Student: How does a small helical binder grip a site where aromatic rings and aliphatic side chains sit among arginines?

Tutor: It has to cover the greasy surfaces while giving the charged and polar groups partners. The target is a DUF3499 domain-containing protein from Actinomycetota, and the binder has 83 residues. Every structure and binding outcome here is a model's prediction, not an experimental finding.

Student: These are the sequences.

Target: MTGRHCSRTGCRAQAVVTLTYDYRDSLVAVGPLSPAPDPHGYDLCAEHDRRLLVPRGWDTVRYGAGPA

Starting binder, our first incumbent: SRELDALDNELQAIVARATRVAAAKEKGKDGRRVDELIRKILHLFIEIESDIEDVREKGGSSSEIRRKLRRARRLLRELKNVP

A model of the two together, with the target as the first chain:
């Protein structure tokens, strides 16, 4: 495992972002692919990042320059 | 579909309960385990929501959705049991 593939089950695309959760503030933070595997992170390819849904009442915060 | 709406509602309820429980327990002795469990539940949320959308668009069985929901319920029980 390279740790660079999308974490979505069955997806073989290259990961391009890492999600992290702030459950106290009900936020999903999306940023550049972490340089090392993050056990609190979830890696997504561009397609699954585009389709990302967050829990009801949560917000998404995007930081850093994303891929493309 | 009413079935997919019910599954989505159950998923949302699991996440809402898990976040409240995790917030209440994070100051406890096992905060790392709390973080591990809530993270696993939130990863399942992403998987299940994507599966629901796929079934809505392309059709197919809800069996994988139900299996993942059972796992999410087990994780919530574990989270509730953290001291």
């Amino acid at each position: 495992m390279t740790g660079r593939h999308c974490s979505r089950t069955g997806c073989r695309a290259q990961a391009v972002v890492t999600l992290t959760y702030d459950y106290r503030d009900s936020l999903v933070a999306v940023g550049p692919l972490s340089p090392a595997p993050d056990p609190h992170g979830y890696d997504l390819c561009a397609e699954h990042d585009r389709r990302l849904l967050v829990p009801r009442g949560w917000d998404t915060v995007r930081y850093g320059a994303g891929p493309a | 579909s009413r079935e997919l709406d019910a599954l989505d509602n159950e998923l949302q309820a699991i996440v809402a309960r898990a976040t409240r429980v995790a917030a209440a327990k994070e100051k406890g002795k096992d905060g790392r385990r709390v973080d591990e469990l809530i993270r696993k539940i939130l990863h399942l949320f992403i998987e299940i929501e994507s599966d629901i959308e796929d079934v809505r668009e392309k059709g197919g069985s809800s069996s994988e959705i139900r299996r993942k929901l059972r796992r999410a319920r087990r994780l919530l029980r574990e989270l509730k049991n953290v001291p």

What's the binding outcome of alanine 23 to serine, histidine 43 to tyrosine and glutamate 53 to aspartate?

Tutor: A predicted reduction, so the incumbent stays. Ser23 only grazes the target, and Tyr43 meets target Tyr21 and Tyr42 as histidine does. The shorter Asp53 largely loses contact with target Leu53, which may contribute.

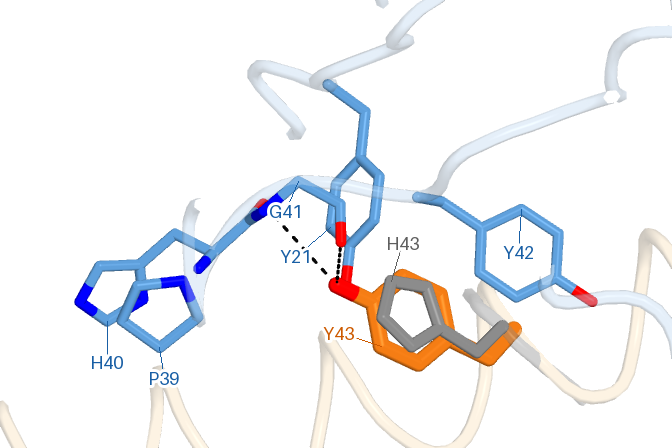
Histidine 43 to tyrosine near target Tyr21 and Tyr42, with the old side chain gray, the new one orange and target residues blue. Dashes in these pictures mark polar contacts in a single prediction; some don't hold up in repeat predictions, and the text doesn't count them.

Student: Do arginine 39 to isoleucine and glutamate 49 to alanine leave binding intact?

Tutor: Yes, and they are predicted to improve it, so both carry forward. In helix 2, Ile39 gives up arginine's hydrogen bond to the backbone of target Pro39 but lies against target Tyr21 and His40. Ala49 settles against target Leu53, which glutamate hardly reaches. Both replace charge with hydrocarbon, plausibly suiting these neighbors.

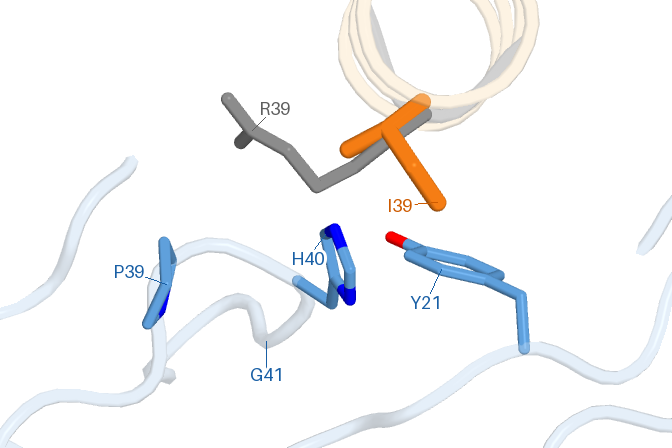
Arginine 39 to isoleucine, with target Tyr21, Pro39 and His40.

Student: Do alanine 22 to glycine, glutamate 26 to glutamine and phenylalanine 45 to methionine do anything to binding at all?

Tutor: Yes, they weaken predicted binding, and the incumbent holds. Gly22 mostly loses target Tyr23, and glycine generally destabilizes helices. In the loop, Gln26 exchanges a salt bridge with target Arg24 for hydrogen bonds. Met45 keeps target Pro55 but trades Val54 for Trp58.

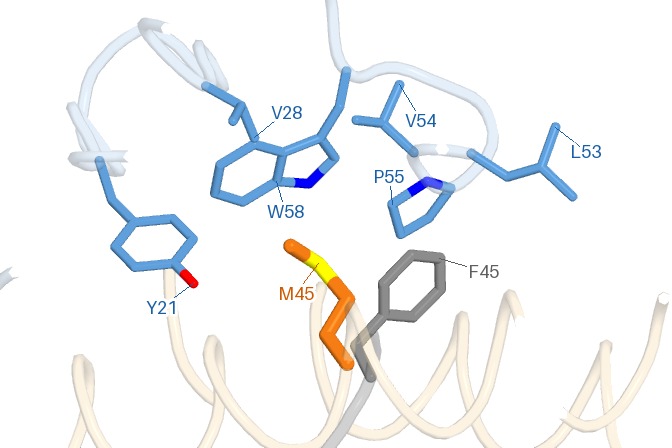
Phenylalanine 45 to methionine, with target Val54, Pro55 and Trp58.

Student: Briefly: threonine 19 to valine, phenylalanine 45 to tyrosine, glutamate 53 to leucine, and binding?

Tutor: They improve it in the model, giving a new incumbent. Val19, in helix 1, keeps target Tyr23 but loses Trp58. Tyr45 retains the ring's contacts and adds a hydrogen bond to the backbone of target Val54. The binder's Leu53 rests against both Leu53 and Arg51 of the target, probably exploiting arginine's greasy stem.

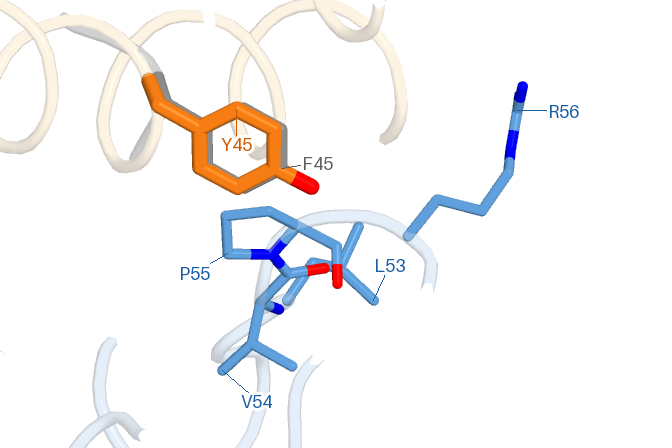
Phenylalanine 45 to tyrosine, with target Val54 and Pro55.

Student: What comes of isoleucine 39 to tyrosine, alanine 49 to leucine and serine 50 to glutamine?

Tutor: A large predicted reduction, so none is kept. Tyr39 additionally reaches target Tyr23, and Leu49 still meets target Leu53. Gln50 touches target Arg8 and His48 but loses serine's hydrogen bond to Arg8. Binder Asp8 also loses its salt bridge with target Arg56. Three larger side chains may shift the fit.

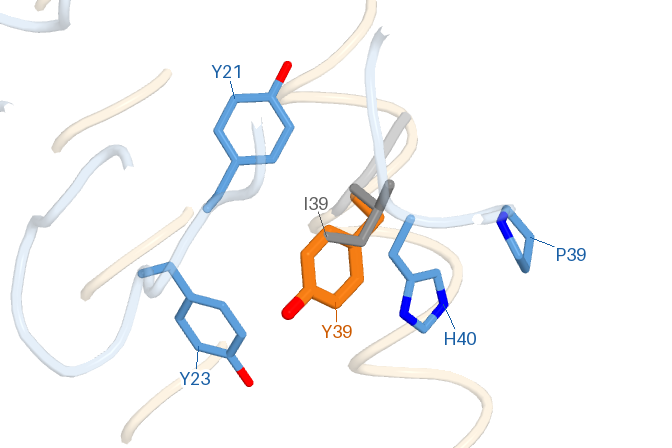
Isoleucine 39 to tyrosine, with target Tyr21, Tyr23 and His40.

Student: Does binding survive glutamine 12 to tyrosine and alanine 23 to histidine?

Tutor: No, it is severely impaired in the model, and the incumbent stays. His23 gains contact with target Tyr23 and Arg24. Tyr12, in helix 1, still leans on target Arg56 but loses the hydrogen bond to its backbone, a possible cause.

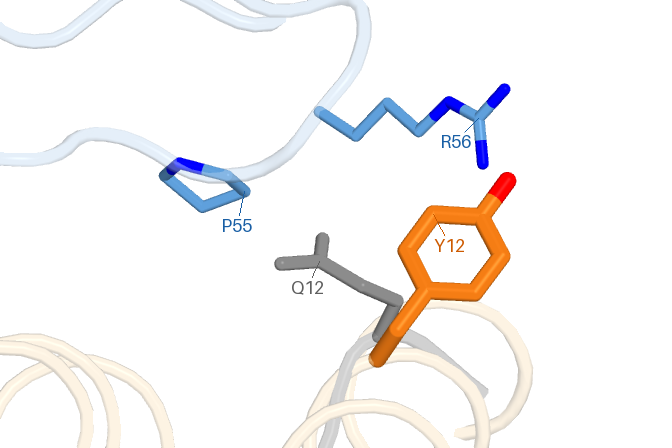
Glutamine 12 to tyrosine, with target Pro55 and Arg56.

Student: Do glutamine 12 to asparagine, lysine 27 to histidine and tyrosine 45 to phenylalanine affect binding at all?

Tutor: Not really, the prediction is about neutral, so the incumbent remains. Asn12 preserves the amide and its bond to target Arg56, while loop position 27 has no lasting contact either way. Phe45 loses the bond to target Val54, suggesting that the ring matters more than the hydroxyl.

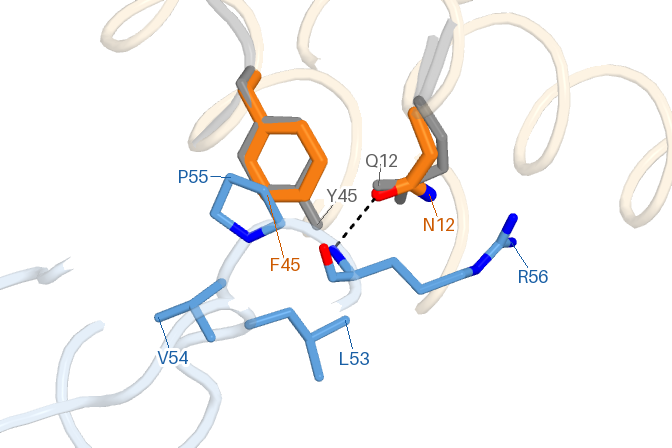
Tyrosine 45 to phenylalanine and glutamine 12 to asparagine, with target Val54, Pro55 and Arg56.

Student: Briefly: leucine 42 to phenylalanine, leucine 53 to valine, and binding?

Tutor: They sharply impair predicted binding and are dropped. Phe42 adds target Pro55 to leucine's Tyr21 and Trp58. Val53, apparently too short, loses target Arg51 and only brushes target Leu53. Binder Glu57 loses its salt bridge to Arg51 as well.

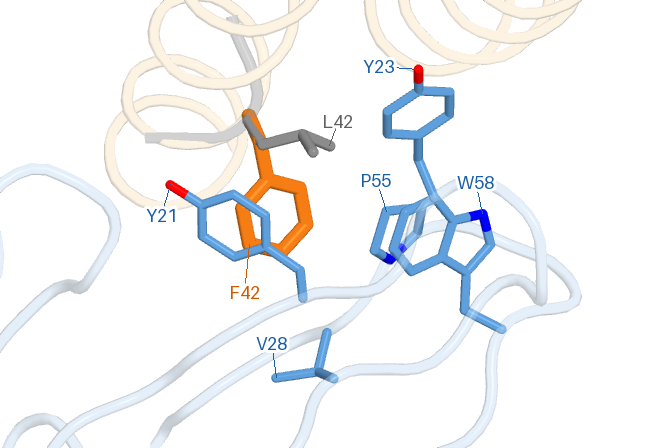
Leucine 42 to phenylalanine, with target Tyr21, Pro55 and Trp58.

Student: What's the binding outcome of tyrosine 45 to arginine and leucine 53 to histidine?

Tutor: A large predicted reduction, leaving the incumbent in place. Arg45 bonds to the backbone of target Leu53 and Val54, but brings positive charge to a nonpolar patch. His53 scarcely touches the target, and binder Glu57 again parts from target Arg51. The added hydrogen bonding evidently doesn't compensate.

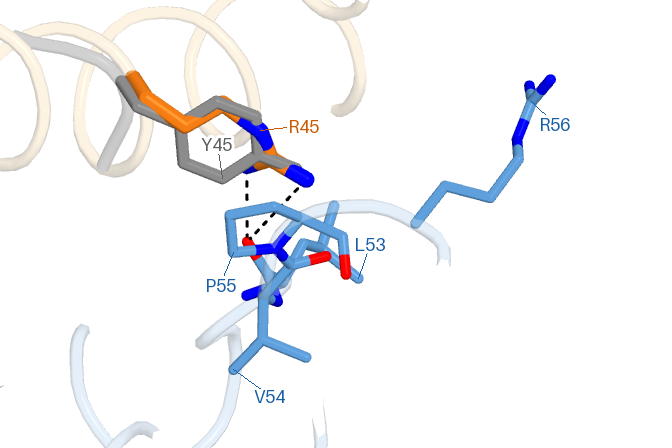
Tyrosine 45 to arginine, with target Leu53, Val54 and Pro55.

Student: Do aspartate 35 to histidine, glutamate 36 to aspartate and isoleucine 38 to valine leave binding intact?

Tutor: Yes, and predicted binding improves, so this mutant becomes the incumbent. Early in helix 2, His35 hydrogen-bonds to target Tyr23 and lies against it and His40, where aspartate makes only glancing contact. Asp36 gains a hydrogen bond to target His40. Val38 keeps target Tyr23, which binder Ile39 and Leu42 now also reach, though Ala22 lets go. Better enclosure of that ring may explain the gain.

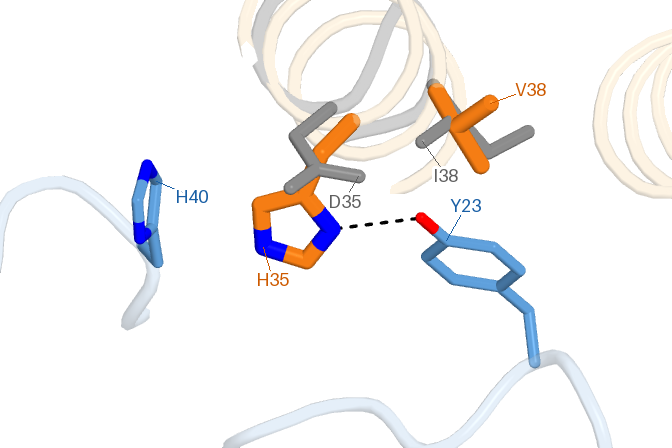
Aspartate 35 to histidine and isoleucine 38 to valine, with target Tyr23 and His40.

Student: Do glutamate 47 to tryptophan and leucine 53 to alanine do anything to binding?

Tutor: Yes, they weaken it in the model, and neither is kept. Trp47, midway along helix 2, covers target Arg8 and Thr9 but loses glutamate's hydrogen bonds to Thr9's side chain and backbone. Ala53 gives up most of leucine's contact. Either loss could matter.

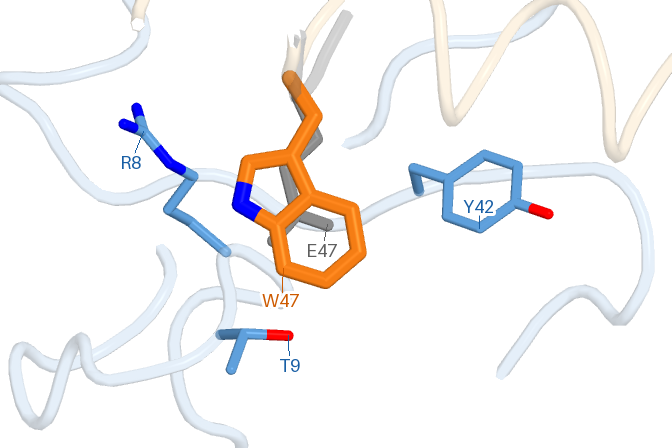
Glutamate 47 to tryptophan, with target Arg8, Thr9 and Tyr42.

Student: Briefly: aspartate 8 to glutamate, tyrosine 45 to asparagine, glutamate 47 to phenylalanine, and binding?

Tutor: They greatly impair predicted binding, so the incumbent stands. Glu8 keeps the charge yet loses the salt bridge to target Arg56. Asn45 holds target Pro55 but not Val54. Phe47 touches target Ser7 and Arg8 but cannot hydrogen-bond to Thr9 through its ring.

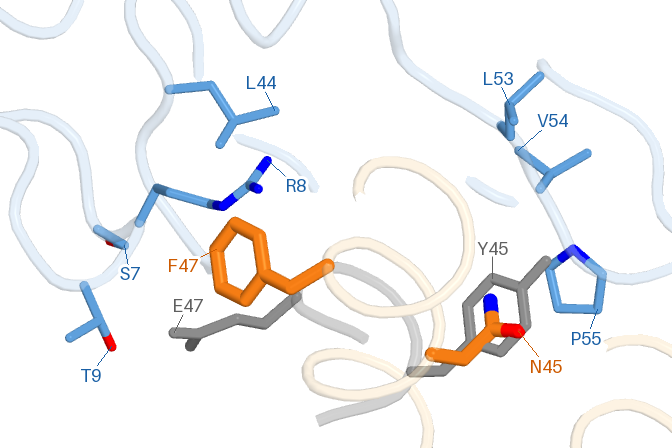
Glutamate 47 to phenylalanine and tyrosine 45 to asparagine, with target Arg8, Thr9, Val54 and Pro55.

Student: What comes of glutamine 12 to arginine and glutamate 47 to asparagine?

Tutor: A large predicted reduction, and both are discarded. Arg12 loses the backbone bond and puts like charge beside target Arg56, which binder Asn9 also releases. Asn47 keeps the bonds to target Thr9 and adds one to Tyr42, but loses the contact and negative charge beside Arg8. Both mutations plausibly worsen the electrostatics.

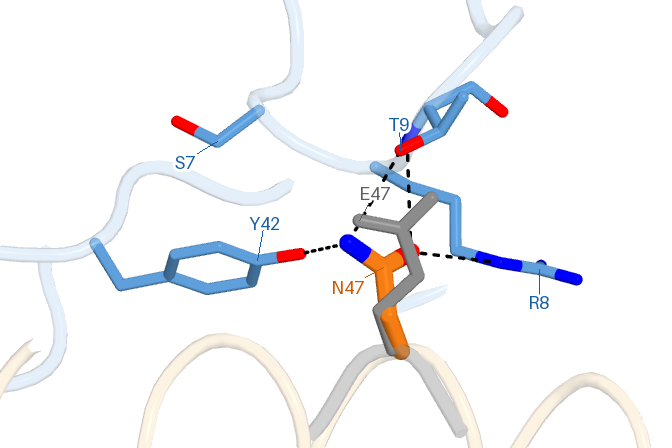
Glutamate 47 to asparagine, with target Arg8, Thr9 and Tyr42.

Student: Do isoleucine 39 to leucine and glutamate 57 to aspartate leave binding intact?

Tutor: No, the model has them impairing it, so the incumbent stays. Asp57 preserves the salt bridge to target Arg51. Leu39 keeps target Tyr21 and His40 but loses Tyr23, hinting that shape matters even between isomers.

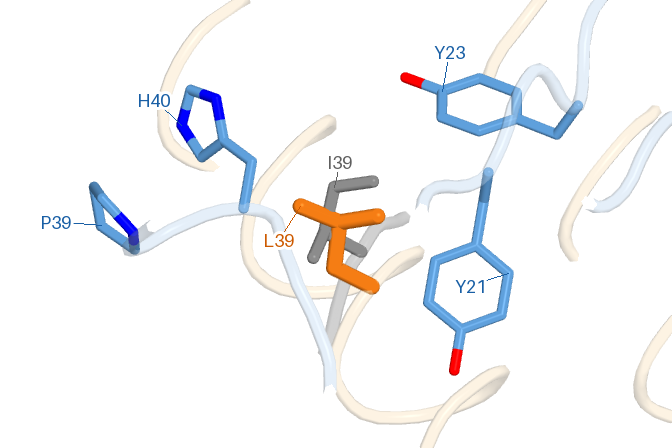
Isoleucine 39 to leucine, with target Tyr21, Tyr23 and His40.

Student: Do valine 15 to phenylalanine and histidine 35 to proline change binding at all?

Tutor: Yes, predicted binding is much weaker, and neither carries forward. Phe15 reaches target Trp58 as well as Pro55, but binder Asn9 and Gln12 lose their bonds to target Arg56, perhaps because the bulk displaces helix 1. Pro35 forfeits histidine's hold on target Tyr23 and His40, and may distort helix 2.

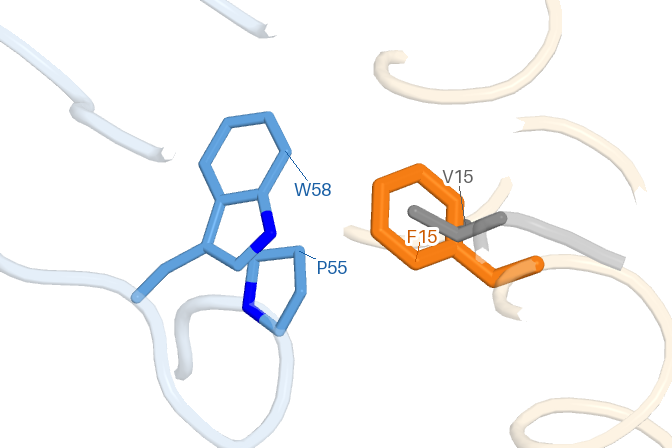
Valine 15 to phenylalanine, with target Pro55 and Trp58.

Student: Briefly: glutamine 12 to leucine, valine 38 to tryptophan, and binding?

Tutor: They impair it heavily in the prediction, and the incumbent holds. This mutant yields no reliable bound arrangement, so its contacts can't explain the result. Leucine lacks the amide that bonds to target Arg56, and tryptophan might crowd target Tyr23, but that is conjecture.

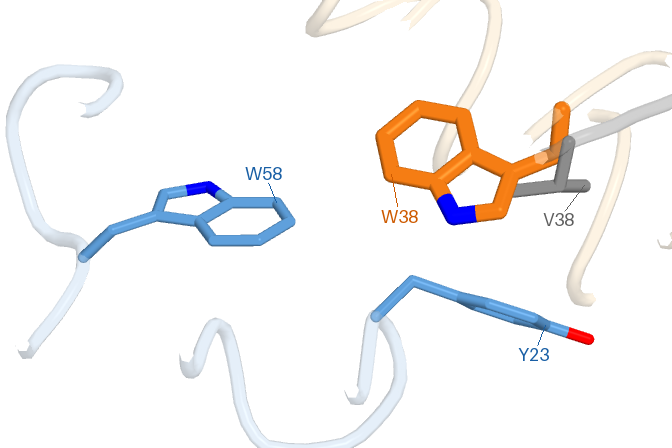
Valine 38 to tryptophan, with target Tyr23 and Trp58.

Student: What's the binding outcome of arginine 32 to glutamine, histidine 43 to arginine and isoleucine 46 to lysine?

Tutor: A large predicted reduction, so none is kept. Position 32 has no stable contact before or after. Arg43 leaves target Tyr21 and Tyr42 for the backbone of Pro39. Ile46 nestles among target Leu19, Tyr21, Tyr42 and Leu52, whereas lysine retains only Tyr42. Charge probably suits this hydrophobic center poorly.

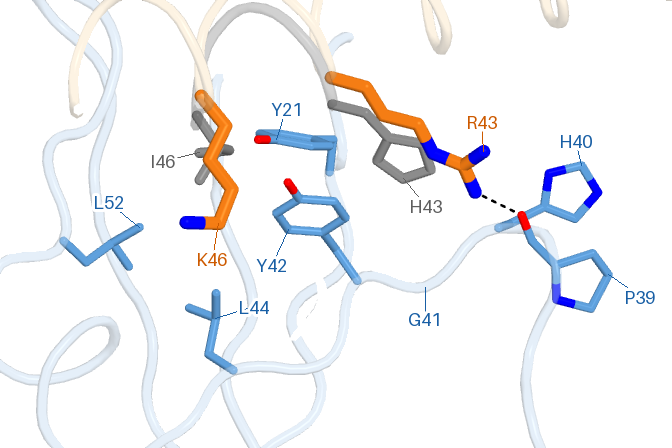
Isoleucine 46 to lysine and histidine 43 to arginine, with target Tyr21, Pro39, Tyr42 and Leu52.

Student: Does binding survive aspartate 8 to glutamate, glutamine 12 to methionine and glutamate 47 to tyrosine?

Tutor: No, it is predicted to fall steeply, and the incumbent stays. Glu8 again misses the salt bridge to target Arg56, and Met12 touches that residue without bonding to its backbone. Tyr47 hydrogen-bonds to target Ser7, Thr9 and Tyr42, but offers Arg8 no countercharge.

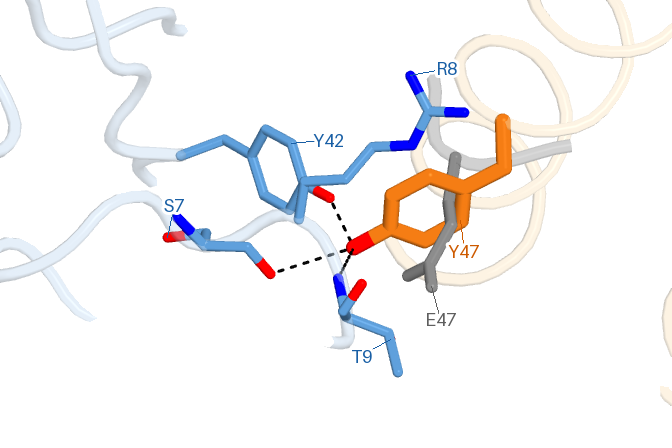
Glutamate 47 to tyrosine, with target Ser7, Arg8, Thr9 and Tyr42.

Student: Which design is best overall?

Tutor: The incumbent, with Val19, His35, Asp36, Val38, Ile39, Tyr45, Ala49 and Leu53. Its predicted binding is far better than the starting binder's, and its interface is modelled with confidence.

Final binder: SRELDALDNELQAIVARAVRVAAAKEKGKDGRRVHDLVIKILHLYIEIASDILDVREKGGSSSEIRRKLRRARRLLRELKNVP

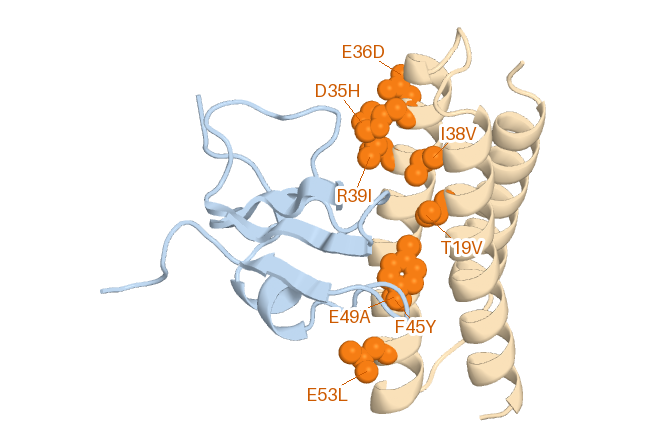
The whole final complex, with the target pale blue, the binder pale orange and side chains that differ from the start as orange spheres.

Student: So what does this target want from a binder?

Tutor: Mutations come in groups, so single-position lessons are inferences. The predictions favor a largely nonpolar center on helix 2, with binder Ile39, Leu42, His43 and Ile46 covering the surface around target Tyr21. They favor an aromatic ring at binder position 45 against target Val54 and Pro55, small Ala49 and longer Leu53 against target Leu53, and binder His35, Asp36 and Val38 around target Tyr23 and His40.

At the rim, they favor an amide at binder position 12 for the backbone of target Arg56, and Glu47 for target Thr9. Binder Asp8, Glu26, Asp51, Asp54 and Glu57 supply negative charge for the target's arginines.

They disfavor positive charge in the center or beside target Arg56, shorter or polar replacements for binder Leu53, and extra bulk that gains contact while sacrificing the polar anchors.